The target is a DUF3168 domain-containing protein from an Acidobacteriaceae bacterium: MLPLTILAAQKLSNLLTIRDTLQQQIAELAAACNLNIPTIASTQIVLSSASPDISDKSIQLTYPRVCLYSEAAKNLQTEKFRSLSGTIAVIAEVWASANLVTDSDQWIHFYVEALTDVLRQNIGDWGDGFFFSGIYDVQFQAPKAGGLGFVQSAKVTCNLNVSLN

The starting design is an 87-residue minibinder: SEEELRALLRRLERAPPEERMGIERRIARILADQIIQAYRAYRAARAAAGGDGGSPELERLLAELRQKAKRAREVLRRIEELERERQ

Computed backbone of the complex, before any changes:
Amino acid sequence: MLPLTILAAQKLSNLLTIRDTLQQQIAELAAACNLNIPTIASTQIVLSSASPDISDKSIQLTYPRVCLYSEAAKNLQTEKFRSLSGTIAVIAEVWASANLVTDSDQWIHFYVEALTDVLRQNIGDWGDGFFFSGIYDVQFQAPKAGGLGFVQSAKVTCNLNVSLN
Amino acid sequence: SEEELRALLRRLERAPPEERMGIERRIARILADQIIQAYRAYRAARAAAGGDGGSPELERLLAELRQKAKRAREVLRRIEELERERQ
């Protein structure tokens, strides 16, 4: 059995990758806007807290990327004898790189919109004792030199309620 | 905001060359926010219609979204031109 913090990140990964959901959400946004927004394929969504290596020689394979990991477990308590309840904060960290800072800045906002749109469509029971209440946070990071010229990221924090018996 | 966007566009008309890149980047950011807001309005209207496309209201919202996106592409093009001039 996987640890709860790993299983929580897997739940978010499944949500974004089953039937290429995030990829399709980005494509719908790009088509509606008539914008050329680089896709995020399901193979670019990984269970890792490791930042993409800015000096990675295979930059096209590195960006864009979504890194999924659990950042915190809050109030995990044994109730009565063996039930477990609490909250796990799962991070979806979106990374974009472009040769113009304005491009990466624009894409990161659109990627976050697509991702949070998926979250808003999937409030409720995620199975195995995980429940998404619809509470999430977004934090944008300032662009940095690296990658194709500029690298930018954003963290989407998905708060999952845990209740196991 | 729309107020800030209009003020930046007026500043851009009179801006010396060294200020133009900064002003264009701020304009691009505001347009990105406007695109997201317009997209949310479009998505909400589409969801309320049960996914039925082709209503006059949905067509109007989509056209509005695409007009904002067109403005953003023009700003990005000008930013590319300014970057080449800075050589």
């Amino acid at each position: 059995m996987l640890p709860l913090t790993i299983l929580a990140a897997q739940k978010l990964s499944n949500l974004l990758t089953i039937r290429d959901t995030l990829q399709q959400q980005i494509a719908e946004l790009a088509a509606a806007c008539n914008l050329n927004i680089p896709t995020i394929a399901s193979t670019q969504i990984v269970l890792s807290s490791a930042s993409p290596d800015i000096s990675d020689k295979s930059i096209q394979l590195t960006y864009p990327r979504v890194c999924l990991y659990s950042e915190a477990a809050k109030n995990l308590q044994t109730e009565k004898f063996r039930s477990l309840s609490g909250t796990i904060a799962v991070i979806a960290e979106v990374w974009a790189s472009a040769n113009l800072v304005t491009d990466s800045d624009q894409w990161i906002h659109f990627y976050v919109e697509a991702l949070t749109d998926v979250l808003r469509q999937n409030i409720g029971d995620w199975g195995d004792g995980f429940f998404f209440s619809g509470i999430y946070d977004v934090q944008f990071q300032a662009p940095k030199a690296g990658g194709l010229g500029f690298v930018q990221s954003a963290k989407v924090t998905c708060n999952l309620n845990v209740s196991l018996n | 905001s729309e107020e800030e966007l209009r003020a930046l566009l007026r500043r851009l008309e009179r801006a010396p060359p060294e200020e133009r890149m900064g002003i264009e980047r701020r304009i691009a950011r505001i347009l990105a926010d406007q695109i997201i807001q317009a997209y949310r309005a479009y998505r909400a209207a589409r969801a309320a219609a049960g996914g039925d496309g082709g209503s006059p209201e949905l067509e109007r919202l989509l056209a509005e979204l695409r007009q904002k996106a067109k403005r953003a592409r023009e700003v990005l093009r000008r930013i590319e031109e300014l970057e080449r001039e800075r050589q």

The site is mostly helical. It includes a largely nonpolar patch of target L29, A32, C33, L35 and F110, along with the acidic E28, E113 and D117 and a stretch running from L100 to H109. The binder meets it with its second and third helices. Every structure and outcome here comes from computation, and none from a laboratory measurement. Each mutant is made from, and compared with, the best design so far, called the parent.

Does the R43Y mutant bind the target less or more avidly than the parent?

Result: Far less avidly, by prediction. Binder R43, on helix 2, forms a salt bridge with target D117, whereas the mutant cannot be placed reliably on the target. Tyrosine has no positive charge to offer the aspartate, which is a likely cause.

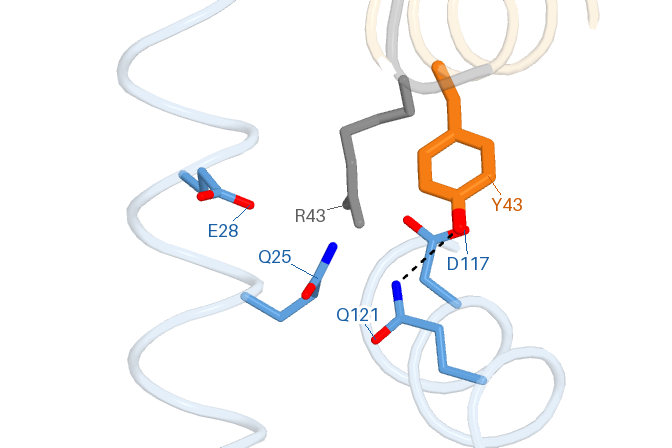
R43Y near target Q25, E28, D117 and Q121, with the old side chain in gray, the new one in orange and target residues in blue. Only one of the repeated predictions is pictured each time, with dashes for its possible hydrogen bonds; some don't hold up in repeat predictions, and the text doesn't count them.

Would dropping Y39Q from the panel mean missing a better binder?

Result: No, predicted binding declines steeply. Binder Y39, on helix 2, rests against target L29 and A32. With glutamine, no dependable binding arrangement emerges, suggesting that a flexible amide cannot replace the ring on this nonpolar surface.

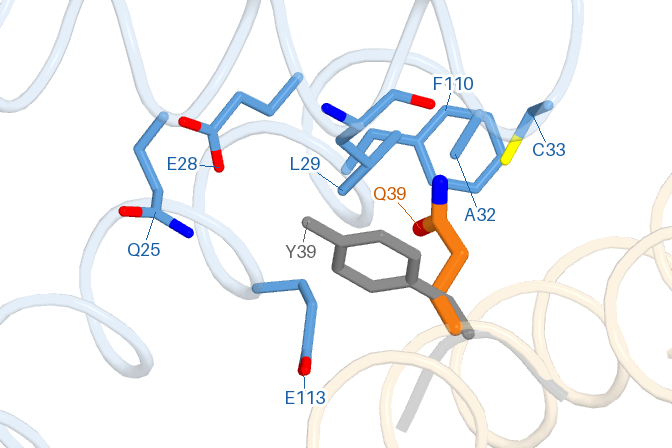
Y39Q laid onto the parent's pose, near target L29, A32 and their neighbors.

Does L62S leave binding intact?

Result: No, it severely impairs modelled binding. Binder L62, on helix 3, lies against target A32, and the serine mutant's position on the target is uncertain. A short, polar side chain probably cannot cover the alanine as leucine does.

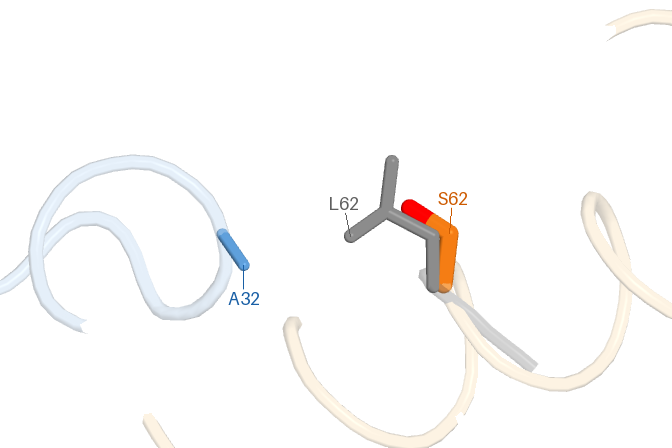
L62S laid onto the parent's pose, beside target A32.

Is A69L a weaker or a stronger binder than the parent?

Result: Far weaker, as computed. Binder A69, on helix 3, nestles against target C33 and L35. Leucine is also nonpolar, yet it gives no convincing complex, so the space probably suits only a small side chain.

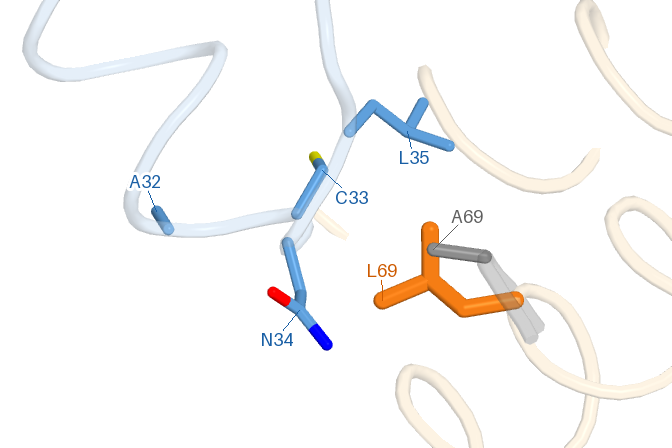
A69L beside target A32, C33, N34 and L35.

Would leaving out R43K mean overlooking a better binder?

Result: Yes, it is predicted to bind better, and it becomes the parent. Lysine keeps the positive charge and the salt bridge that arginine made with target D117. Its slimmer tip may fit more easily, but the contacts alone do not explain the gain.

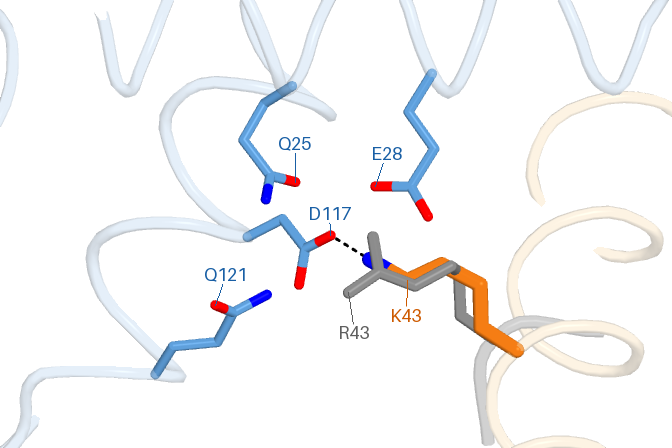
R43K near target Q25, E28, D117 and Q121.

Does binding survive A72S?

Result: Yes, and predicted binding improves, so S72 joins K43 in the parent. Binder A72, on helix 3, only grazes target Q106, while serine donates or accepts a hydrogen bond there. Elsewhere, binder K43 gains a hydrogen bond to target Q25, binder A32 meets target F110, and binder R66 settles against target A32. The hydroxyl plausibly helps by supplying a polar partner with little added bulk.

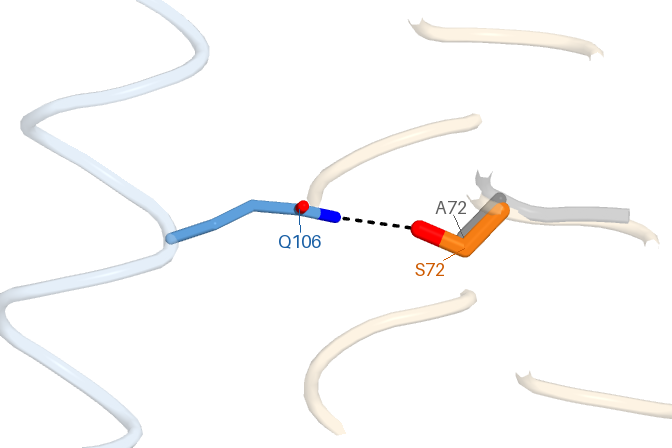
A72S beside target Q106.

Does L62F hold the target less or more tightly than the parent?

Result: Much less tightly, in the prediction. Leucine's contact with target A32 is lost, phenylalanine finds no lasting partner, and the binder shifts position. Binder R25 leaves target V101, and binder A28 and A32 both leave target Q106. Taken with L62S, this suggests that position 62 needs the right size and shape as well as nonpolar character.

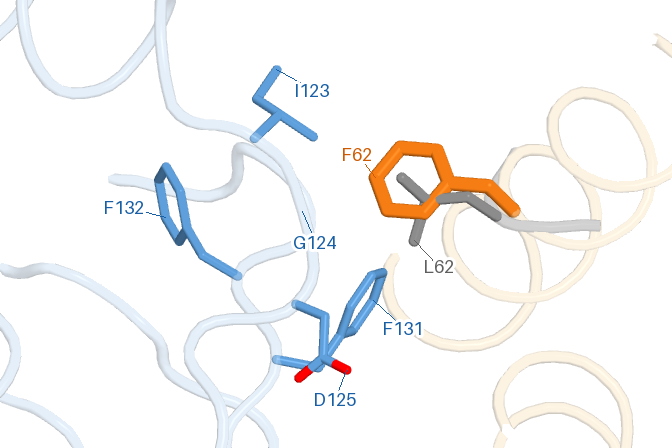
L62F with the old binder laid onto the new pose, near target I123, G124, D125, F131 and F132.

Would a panel without R29T miss a better binder?

Result: No, computed binding falls sharply. Binder R29, on helix 2, lies along target H109, but threonine only brushes target D105. The contacts of binder R25 with target V101, and of binder A28 and A32 with target Q106, also disappear. Arginine's reach, and perhaps its charge near D105, seems to steady this end of the interface.

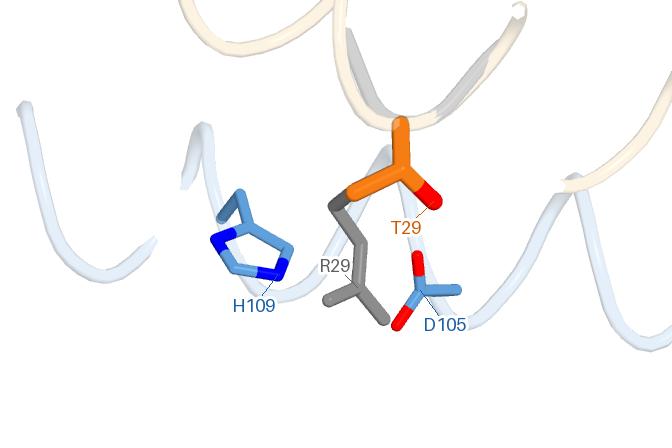
R29T near target D105 and H109.

Does Y42W preserve binding?

Result: Yes, predicted binding is essentially untouched, and the parent keeps Y42. This helix 2 tyrosine scarcely reaches target A32, whereas the larger tryptophan presses against it. However, binder K43 loses its hydrogen bond to target Q25 and binder R66 loses its packing against target C33, which may cancel the gain.

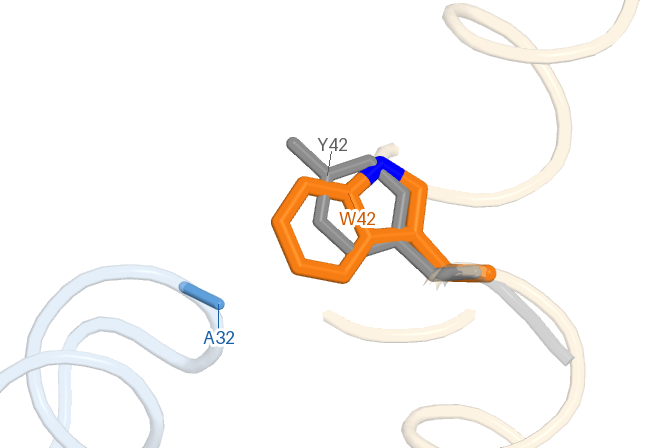
Y42W beside target A32.

Does K43M bind less or more avidly than the parent?

Result: Far less avidly, as modelled. Binder K43 pairs with target D117 and hydrogen-bonds to target Q25, while the methionine mutant has no well-defined placement. Methionine resembles lysine in length but is neutral. Since arginine and lysine both support a complex and tyrosine and methionine do not, positive charge appears to be the requirement.

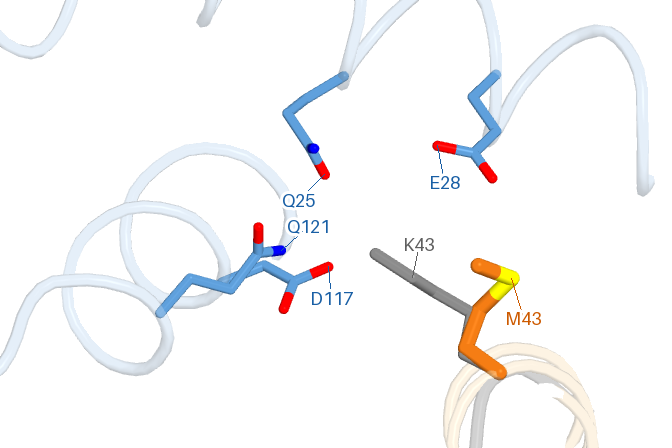
K43M laid onto the parent's pose, near target Q25, E28, D117 and Q121.

Would dropping G54D mean losing a better binder?

Result: No, it is expected to bind about the same, and the parent keeps G54. Position 54 lies in a binder loop, where neither glycine nor aspartate makes sustained contact with the target. The added charge presumably just faces solvent.

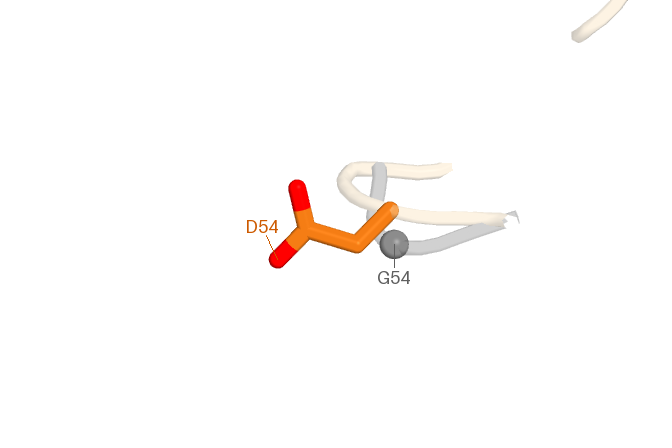
G54D, with no target residue close enough to be drawn.

Does the binder mutation A32Q leave binding intact?

Result: No, it impairs predicted binding. Binder A32, on helix 2, fits against target Q106 and F110. Glutamine touches both and adds target H109, while binder R66 gains contact with target N34. But the hydrogen bonds from binder S72 and the backbone of binder A28 to target Q106 are lost, as is binder R25's contact with target V101. The longer side chain probably crowds Q106, costing more than it adds.

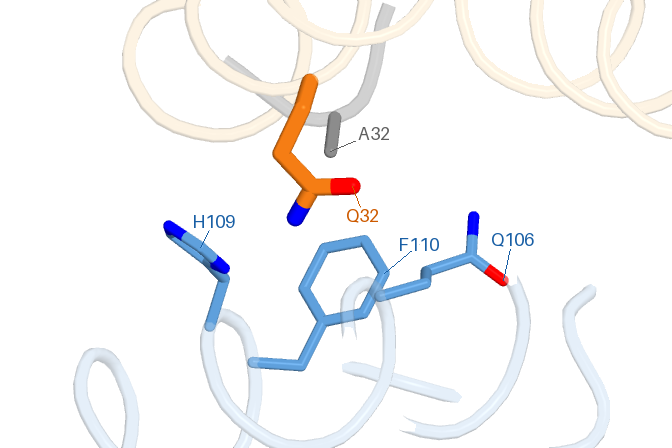
Binder A32Q near target Q106, H109 and F110.

Is I36H a weaker or a stronger binder than the parent?

Result: Much weaker, by prediction. Binder I36, on helix 2, sits against target H109, F110 and E113, and histidine leaves the complex poorly determined. A flat, polar ring is probably a bad substitute for branched hydrocarbon beside F110.

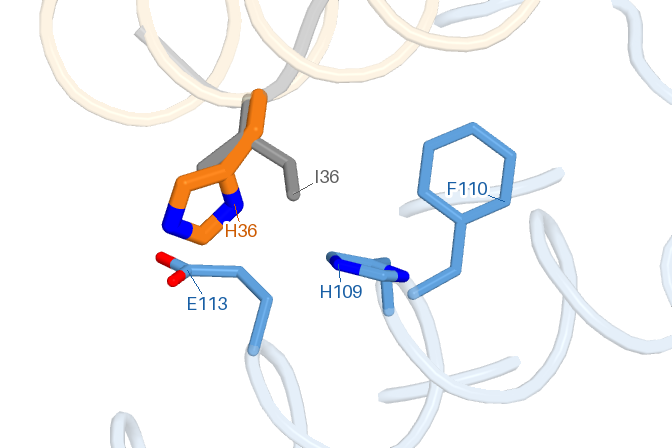
I36H laid onto the parent's pose, near target H109, F110 and E113.

Would leaving out Y39A mean missing a better binder?

Result: No, modelled binding drops steeply. Tyrosine covers target L29 and A32, and without it no trustworthy placement is found. Neither polar glutamine nor small, nonpolar alanine replaces it, which points to the broad ring as the useful feature.

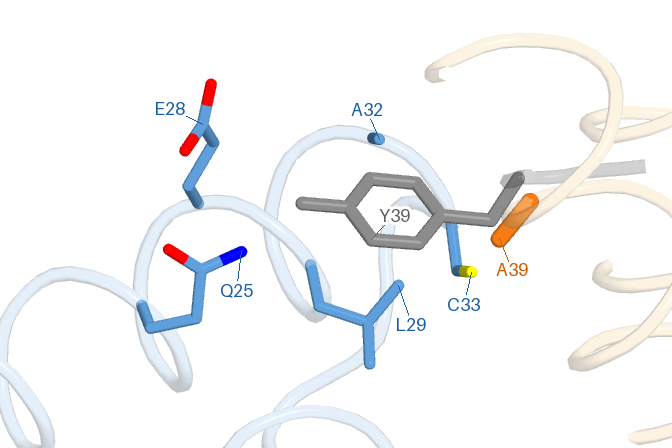
Y39A near target Q25, E28, L29, A32 and C33.

Does binding survive D33L?

Result: Yes, and predicted binding improves, so L33 is carried into the parent. At this helix 2 position, aspartate and leucine both make only glancing contact with target H109, so the contacts do not account for the gain. Leucine may stabilize the helix, or it may help to remove a negative charge facing an acidic site.

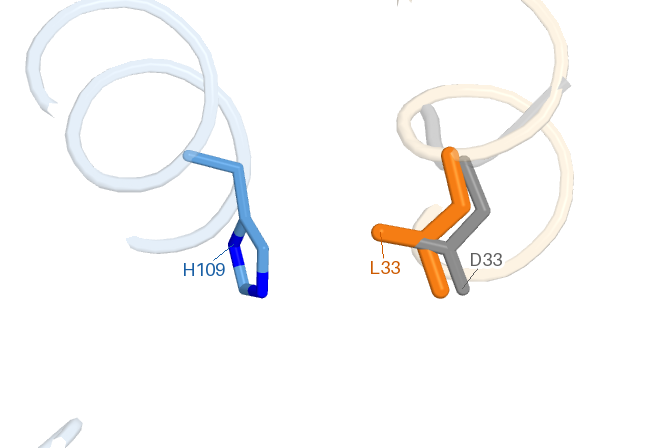
D33L beside target H109.

Does A28S bind less or more avidly than the parent?

Result: About equally avidly, as computed, and the parent keeps A28. This helix 2 alanine hydrogen-bonds to target Q106 through its backbone; serine instead touches target T102 and hydrogen-bonds to target D105. Binder M21 gains contact with target V101 and F150, and the salt bridge to D105 passes from binder R29 to binder R25. Binder L76 and E83 lose their contacts with target Q106 and L100, respectively. The gains and losses appear to balance.

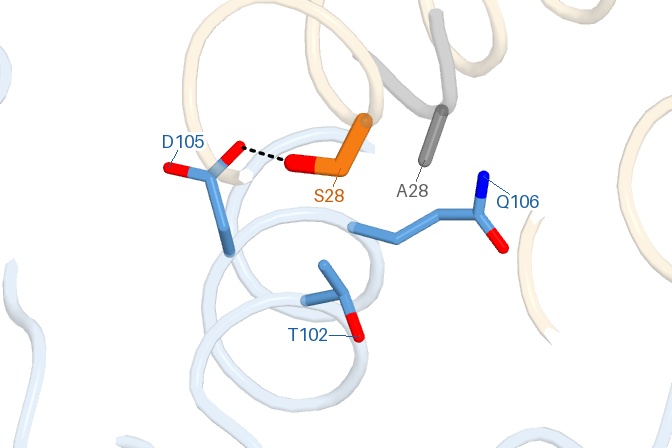
A28S near target T102, D105 and Q106.

The best design overall is R43K/A72S/D33L, which has a confidently modelled interface and is predicted to bind far better than the starting design: SEEELRALLRRLERAPPEERMGIERRIARILALQIIQAYRAYKAARAAAGGDGGSPELERLLAELRQKAKRSREVLRRIEELERERQ

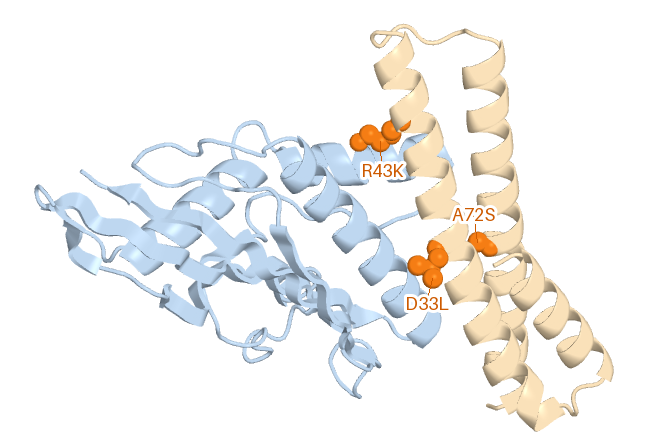
The final complex, with the target in pale blue, the binder in pale orange and the side chains that differ from the start as orange spheres.

What does this target want from a binder?

The predictions favor a closely fitted nonpolar center: an aromatic ring at binder 39 over target L29 and A32, isoleucine at 36 against target F110, and leucine at 62 on target A32. Binder 32 and 69 do best as small alanines. Around that center, they favor a positive charge at 43 for target D117, preferably lysine, a long arginine at 29 for target D105 and H109, and serine at 72 for target Q106. Leucine is preferred to aspartate at 33, for uncertain reasons.

The final model also has salt bridges from binder R40 and R46 to target E113 and E28, and hydrogen bonds from binder R66 and R73 to the target backbone, though none of these positions was varied. Binder 28, 42 and 54 each tolerate the one substitution tried.

The predictions argue against neutralizing position 43, shortening 29, putting polar residues at 36, 39 or 62, trimming away the ring at 39, or adding bulk at 32, 62 or 69.